The target was a GrpB family protein, and the binder was an 86-residue minibinder. The site combined an exposed β-strand, a helical patch rich in leucine near the N-terminus, and a polar helix carrying several charged side chains.

Target sequence: MGKKLSEMTLEELWTLFPIRLTEHNAEWKDQYAEMAIFLENKLSSCKVIRISHIGSTAINGILAKPIVDILVEIATDEDIRAVAEIITSSGFIKMSESKGRISFNYGYTESGFAEKVYHLHLRYVGDNEELYFRDYLIDNPEIAKEYQQLKLNLWHQYEHNRDAYTEAKTEFIKKHTMDARKQYEKRY

Starting binder sequence: QKDENGNPVTEFEHKGKVFRVIIDSKENKIELYKKENPEDKEPVKYTFYLEPAFIDRLEELAEADTEESKAAIAFIVMGLVFEHNQ

This is the structural model for those sequences.
């Protein structure tokens, strides 16, 4: 890509970071483990309650975007913005935030994705439904296959159905997270 | 439409929810205020940090202020919320 980011249209900008599903890569577990150790060291002065591998890359046997999702839960009396500053000083780039939630990326470059790409989700402890959803899909492979097929069908229609894609995926996750919360109760 | 700081503002409704989008090109971010129900008094706030070119394009859409440009902003913003919440 020889064009400057400031000269690109929104459509061109979105194609710089293509979304594509790949077969499960056993190295994603090792990528997570390596980054988790790095984060434990960098956040050693913070009240970190749990660091977890979440998202489709944490589930064997299903297609996933090659982005390792990491969940970091901190104590309720911790200063989330102070923790976020440490995370950004460690090479992560802030993507978005809302009350009690700050998200970051690592491995996004002007030339595209680096070899290893991460999303980090910083949350207060207890804001962790992704753990229940992950465990439920691991324990229910038939539902995991349904999730994979939903993503594939929606991917083929993504260009003009982004709202429908988001809604359908959200409803699937919400439904099965609710079932997971009943089955696992307060596992986390 | 602009806020008290001169930042372009776009407002729209999507599936019964009310959204107010403020584009802050000075800080390369957008601020989104979402009301789950129109009668809610305290919206949920999101902030998205975007590349300058992306912000410039959103600002152009907001300044055009047509039904089509509002729809484009709405599509972009809904995608950002989805990515934030997954």
């Amino acid at each position: 890509m020889g064009k400057k980011l400031s000269e690109m249209t929104l459509e061109e900008l979105w194609t710089l970071f293509p979304i594509r599903l790949t077969e499960h890569n056993a190295e994603w577990k090792d990528q997570y483990a390596e980054m988790a150790i790095f984060l434990e060291n960098k956040l050693s002065s913070c009240k970190v309650i749990r660091i977890s591998h979440i998202g489709s890359t944490a589930i064997n046997g299903i297609l996933a975007k090659p982005i390792v999702d990491i969940l970091v839960e901190i104590a309720t009396d911790e200063d989330i913005r102070a923790v976020a500053e440490i995370i950004t000083s460690s090479g992560f780039i802030k993507m978005s935030e809302s009350k009690g939630r700050i998200s970051f990326n690592y491995g996004y470059t002007e030339s595209g994705f680096a070899e290893k790409v991460y999303h980090l989700h910083l949350r207060y402890v207890g804001d962790n439904e992704e753990l229940y959803f992950r465990d439920y899909l691991i324990d229910n492979p038939e539902i995991a296959k349904e999730y994979q097929q939903l993503k594939l069908n929606l991917w083929h229609q993504y260009e003009h159905n982004r709202d429908a894609y988001t809604e359908a995926k959200t409803e699937f996750i919400k439904k099965h997270t609710m079932d997971a919360r009943k089955q696992y109760e307060k596992r986390y | 439409q602009k806020d008290e700081n001169g930042n372009p503002v776009t407002e729209f409704e999507h599936k019964g929810k009310v959204f107010r989008v403020i584009i802050d090109s000075k800080e390369n971010k957008i601020e989104l205020y979402k009301k789950e129900n129109p009668e809610d008094k305290e919206p949920v706030k999101y902030t998205f940090y975007l590349e300058p070119a992306f912000i410039d394009r959103l600002e152009e859409l907001a300044e055009a202020d047509t039904e089509e440009s509002k729809a484009a902003i709405a599509f972009i913003v809904m995608g950002l919320v989805f990515e934030h919440n997954q």

All structures and binding effects described here were inferred by computation, not observed in experiments.

In the starting model, the binder's fourth strand, from Tyr46 to Tyr49, lay along target residues Lys94 to Ser98. His84, on the binder's second helix, reached the same target strand. Binder His14, Lys15 and Phe82 met the target's polar helix between Asp163 and Lys169. Each candidate was made from the best design so far, called the template, and compared with it.

## Candidate 1: Y49E

The swap Y49E made predicted binding far weaker. Binder Tyr49 had rested against target Lys94, Met95 and Glu97, pairing its backbone with Met95 and hydrogen bonding to Glu97. The variant could not be placed reliably on the target. Glutamate probably failed to replace the ring's packing surface, and its charge may have been repelled by Glu97.

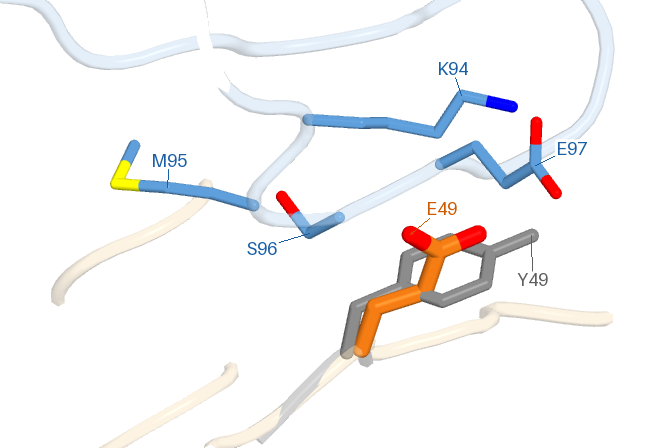
Y49E laid onto the template's pose, with the old side chain gray, the new one orange and target Lys94 to Glu97 blue. Here and below, any dashes link polar atoms that lie close in one sampled model; the text counts only contacts that most of the models share.

## Candidate 2: F48L/L61I

With F48L/L61I, predicted binding was much weaker. Phe48, in the binder's fourth strand, had contacted target Ser96, whereas Leu61 in its first helix had no consistent partner on the target. No dependable binding arrangement emerged. The lost ring may have mattered, but so might the β-branched isoleucine, which suits a helix less well than leucine.

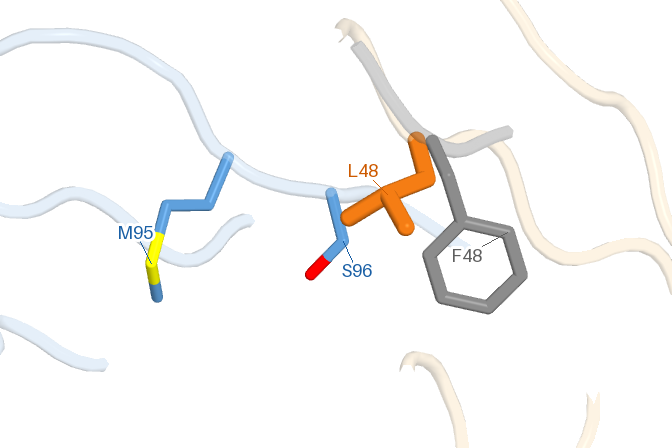
F48L superimposed on the template's pose beside target Met95 and Ser96.

## Candidate 3: F48T/Y49G

Predicted binding also fell sharply with F48T/Y49G. These swaps removed two neighboring binder rings that had covered target Lys94 to Glu97, and the binder's position became uncertain. Glycine offers no side chain for packing, and its flexibility may also have loosened the strand pairing.

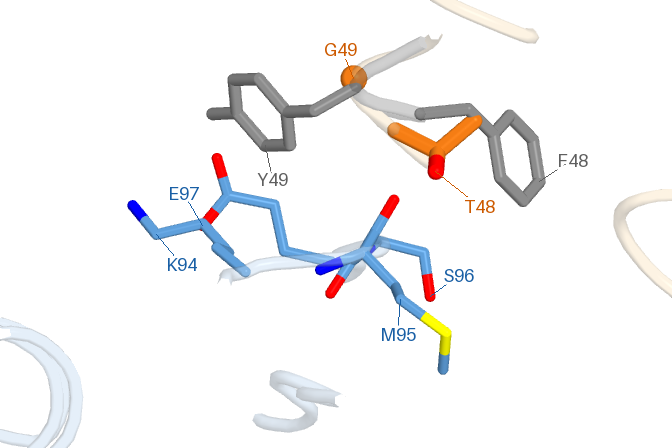
F48T/Y49G laid onto the template's pose along target Lys94 to Glu97.

## Candidate 4: T47S

The single swap T47S gave far weaker predicted binding. Binder Thr47 had packed against target Glu97 and shared a backbone hydrogen bond with it. Serine could in principle keep that bond, yet the model found no convincing placement. Threonine's extra methyl group probably helped both by packing and by favoring an extended strand.

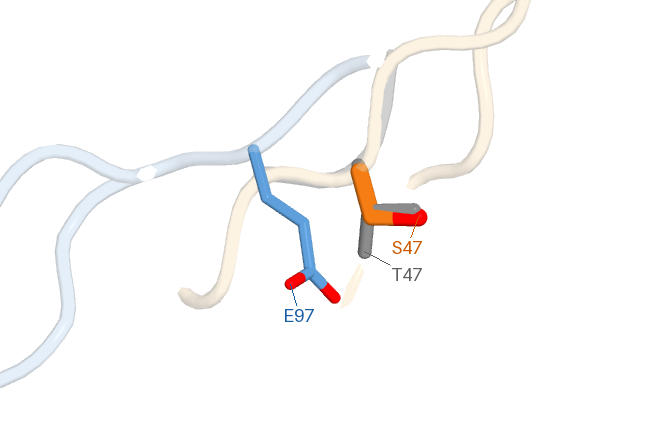
T47S overlaid on the template's pose next to target Glu97.

## Candidate 5: V44E/F54Y

Predicted binding was stronger with V44E/F54Y. Binder position 44, in a loop, made no lasting target contact before or after. In the binder's first helix, Tyr54 settled against target Leu10, where Phe54 had lacked a steady contact. Elsewhere, the salt bridge from binder Glu83 to target Lys65 disappeared. The new packing was a plausible source of the gain, although the swaps were not tested separately. Both were carried forward in the new template.

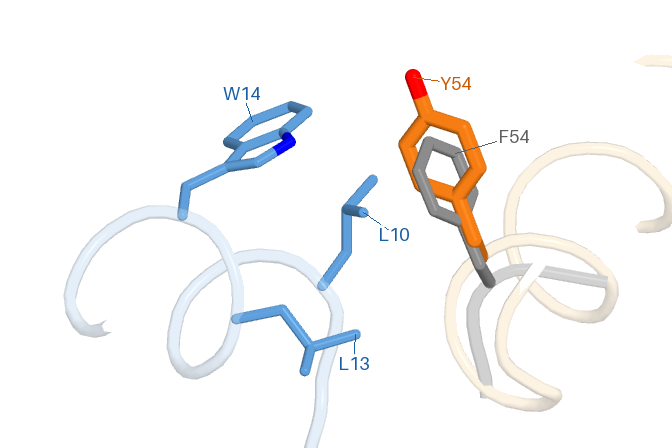
F54Y near target Leu10, Leu13 and Trp14.

## Candidate 6: F82R

F82R strengthened predicted binding. Phe82, on the binder's second helix, had lain against target Thr166 and Lys169. Arginine kept the Thr166 contact, packed against target Glu167 and formed a salt bridge with it. A long side chain with a positive tip seemed to suit this acidic stretch better than a nonpolar ring. This candidate became the template.

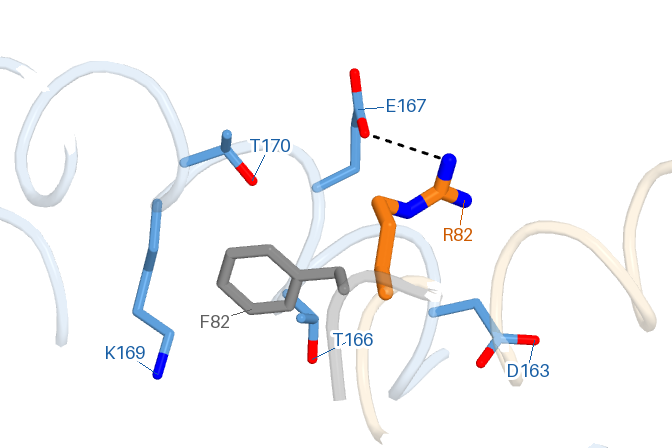
F82R beside target Asp163, Thr166, Glu167 and Lys169.

## Candidate 7: A53S/Y54F

The pair A53S/Y54F weakened predicted binding. In the template, binder Ala53 touched target Leu5, while binder Tyr54 contacted target Leu10, Leu13 and Trp14 and hydrogen bonded to Trp14. Ser53 held no steady contact, and Phe54 only grazed target Phe17. The first helix appeared to have lost its hold on the hydrophobic patch, though neither swap could be blamed alone.

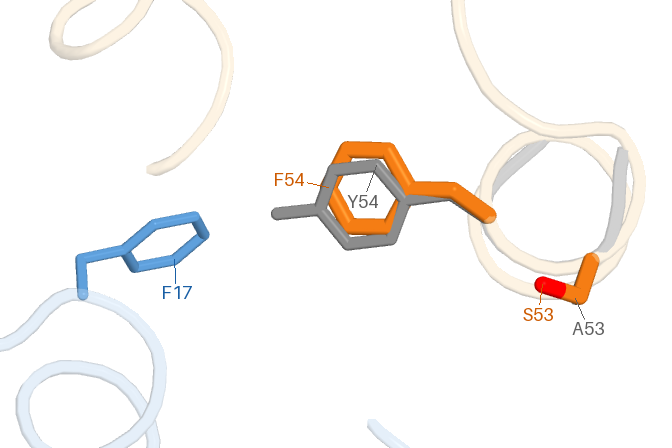
A53S/Y54F near target Phe17, with the template laid onto the new pose.

## Candidate 8: R57F

R57F left predicted binding essentially unchanged. On the binder's first helix, Arg57 had leaned on target Leu10, and phenylalanine met target Leu5 and Leu13 instead. Binder Phe75 also gained contact with Leu10, and binder Arg82 formed a salt bridge with target Asp163. The added contacts brought no clear advantage, so the template was retained.

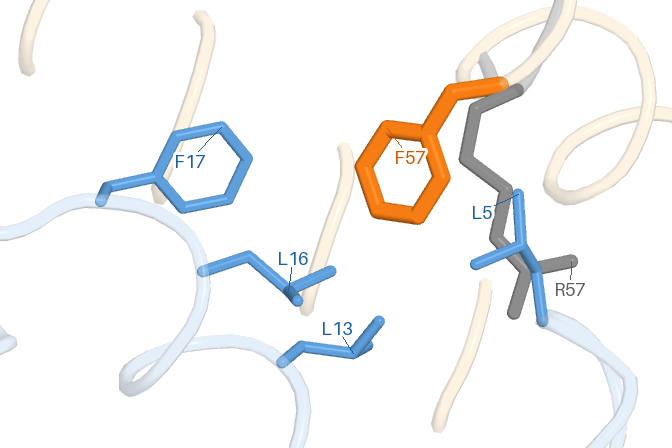
R57F among target Leu5, Leu13, Leu16 and Phe17, with the template superimposed on the new pose.

## Candidate 9: I76L/Q86R

After I76L/Q86R, predicted binding was about the same. Leu76, in the binder's second helix, packed against target Leu10 and Trp14 just as isoleucine had. At the binder's C-terminus, Gln86 had made only glancing contacts, whereas Arg86 formed a salt bridge with target Asp69 and a hydrogen bond to target His121. Binder Arg82 again paired with target Asp163. The cost of ordering a flexible chain end may have offset these bonds, and neither swap was kept.

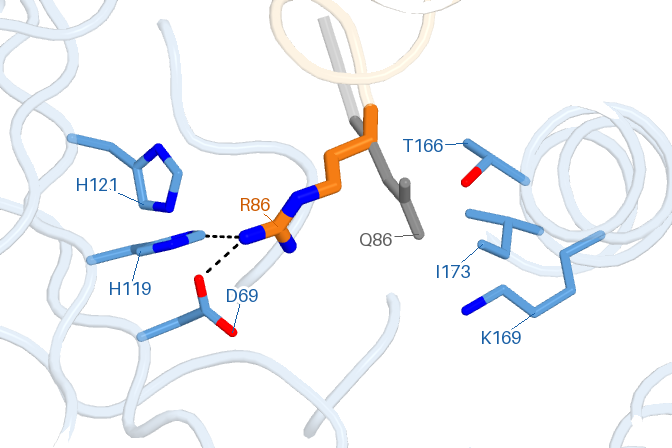
Q86R with surrounding target residues, including Asp69, His119 and His121.

## Candidate 10: R57L/A72I

R57L/A72I made little difference to predicted binding. Binder position 57 exchanged target Leu10 for Leu5 and Ser6. In the binder's second helix, Ala72 had merely brushed Leu10, while Ile72 packed against target Leu13. The whole binder shifted, bringing its Glu60 and Leu61 to target Ser6 and its Phe75 to Leu10. The patch apparently accepted another arrangement without preferring it, and the template stayed as it was.

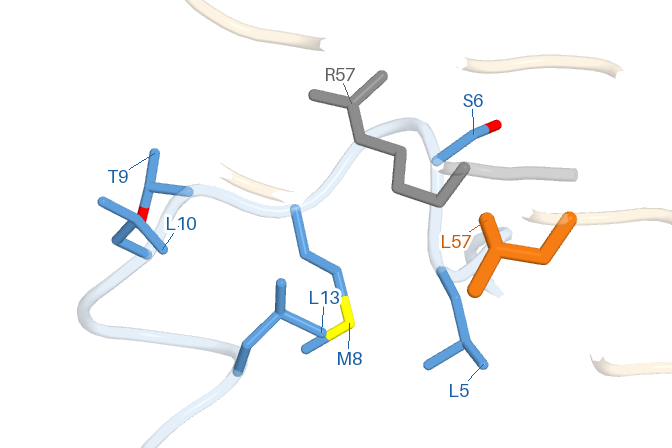
R57L beside target Leu5, Ser6, Leu10 and Leu13.

## Candidate 11: H84T

Predicted binding became far weaker with H84T. Binder His84 had hydrogen bonded to target Ser96 and Ser98 while packing against both, along with Glu97 and Arg101. With threonine, no reliable complex was modelled. Its short side chain probably could not span the two serines or replace the flat surface of the imidazole ring.

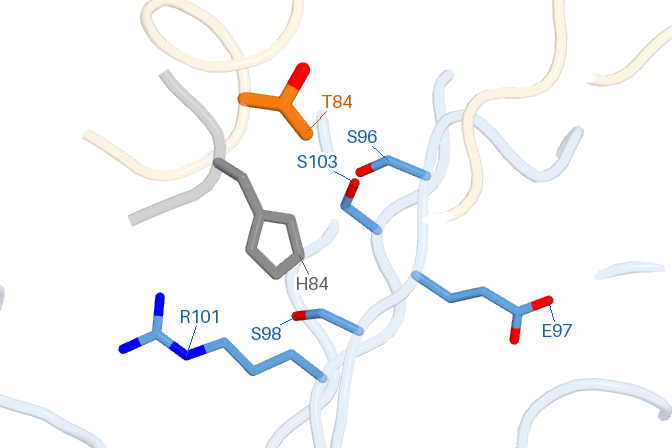
H84T facing target Ser96, Glu97, Ser98, Arg101 and Ser103.

## Candidate 12: Y46T/R82N

Y46T/R82N greatly weakened predicted binding. Binder Thr46 still touched target Ser98, as tyrosine had. Binder Asn82 kept contact with target Thr166 but, being shorter and neutral, lost the packing and salt bridge with Glu167. Packing also disappeared between binder Thr47 and target Glu97, and between binder His84 and target Ser98 and Arg101. Two parts of the site were thus disturbed, and each swap's share remained unknown.

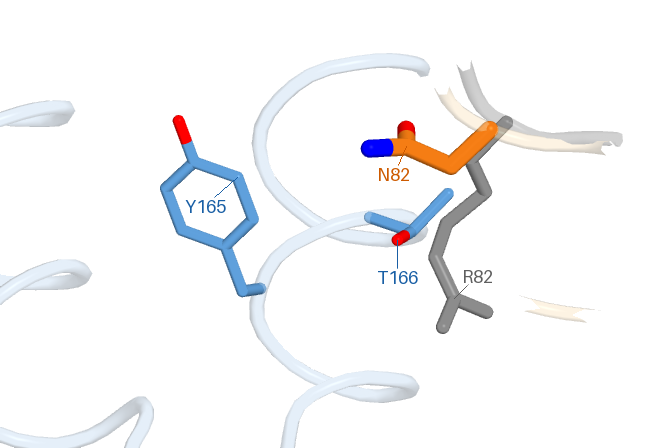
R82N near target Tyr165 and Thr166, with the template laid onto the new pose.

## Candidate 13: Y49L/F75H

The candidate carrying Y49L/F75H was predicted to bind much more weakly. Binder Leu49 preserved the packing against target Lys94 and Met95 and the backbone bond to Met95. However, it lost tyrosine's packing and hydrogen bond with target Glu97, and binder Thr47 stopped packing there too. In the binder's second helix, Phe75 had touched target Trp14 and Asp163, but His75 reached only Asp163. The other swaps at position 49 pointed to the missing tyrosine as a likely cause, without excluding an effect of His75.

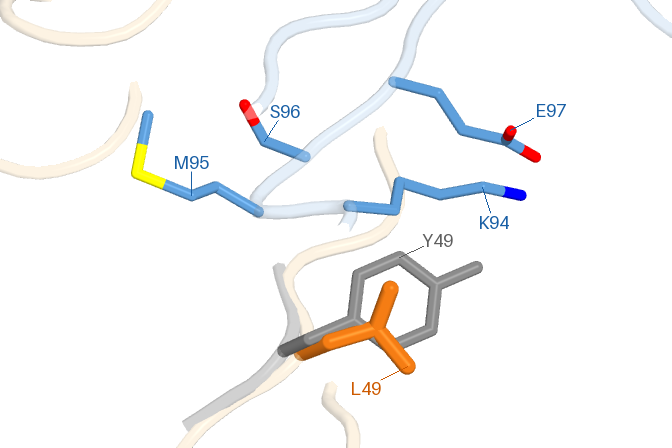
Y49L against target Lys94, Met95, Ser96 and Glu97.

## Candidate 14: Y54M/F75N

Y54M/F75N gave stronger predicted binding. Binder Met54 retained contact with target Leu10 but gave up Leu13 and Trp14, including the hydrogen bond. Binder Asn75 only skimmed target Arg162 and Asp163, where phenylalanine had packed against Trp14 and Asp163. These local losses did not explain the gain. Elsewhere, however, binder Glu51 came to rest on target Leu5 and Leu13, and binder Pro52 on target Ser6. Removing the rings may have let the start of the first helix sit more snugly. The two swaps entered the template together.

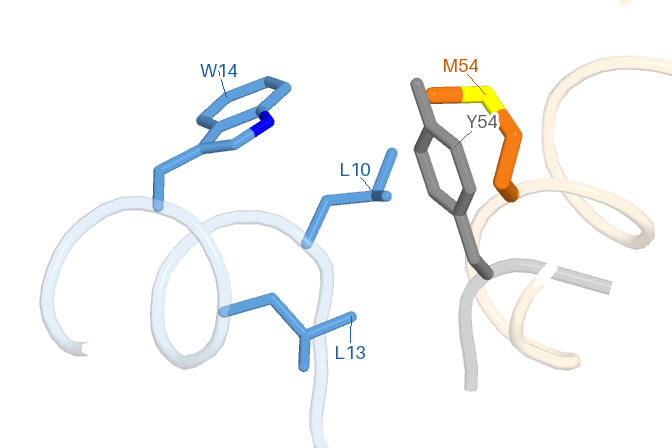
Y54M beside target Leu10, Leu13 and Trp14.

## Candidate 15: R57V

With R57V, predicted binding was weaker. Binder position 57 moved from target Leu10 to Leu5 and Leu13, and binder Glu51 lost its contacts with those two leucines. The salt bridge from binder Lys15 to target Glu167 also broke. New contacts from binder Met54 to target Phe17 and from binder Asn75 to target Leu10 evidently did not compensate. Because phenylalanine and leucine had been tolerated in the earlier template, the loss probably reflected valine's poor fit in a helix or the displacement of Glu51 more than a need for charge. The swap was not kept.

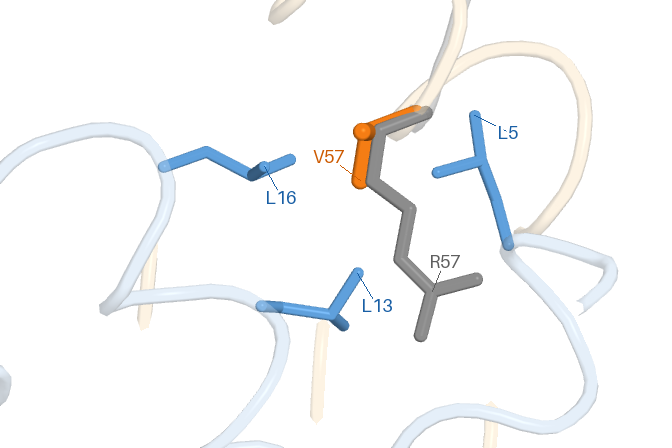
R57V near target Leu5, Leu13 and Leu16, with the template overlaid on the new pose.

## The final design

Candidate 14 ranked best overall. It differed from the start by V44E/F54M/F75N/F82R, its predicted binding was far stronger, and its interface was modelled with confidence.

Final binder sequence: QKDENGNPVTEFEHKGKVFRVIIDSKENKIELYKKENPEDKEPEKYTFYLEPAMIDRLEELAEADTEESKAAIANIVMGLVREHNQ

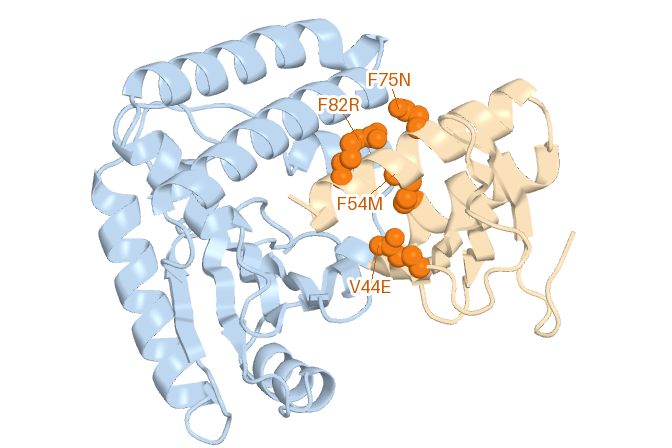
The final complex, with the target pale blue, the binder pale orange and the side chains that differ from the start as orange spheres.

Above all, the predictions favored a binder strand paired with target Lys94 to Ser98. Single swaps supported a β-branched threonine at binder position 47, a tyrosine able to pack and hydrogen bond at 49, and a histidine spanning the two target serines at 84. Aromatic residues at binder positions 46 and 48 also seemed worth keeping, although they were changed only alongside other positions. Opposite target Asp163 and Glu167, the models favored long, positively charged side chains, supplied by binder Arg82 and Lys15.

The target's leucine patch was more permissive. It was best covered by binder residues 51 to 54 and Arg57, with a small alanine at 53 and a flexible methionine at 54, the latter accompanied by asparagine at 75. Extra hydrophobic contacts there did not by themselves strengthen predicted binding. The predictions argued against valine at binder position 57, an acidic residue facing target Glu97, and, most strongly, trimming the side chains that met the target's exposed strand.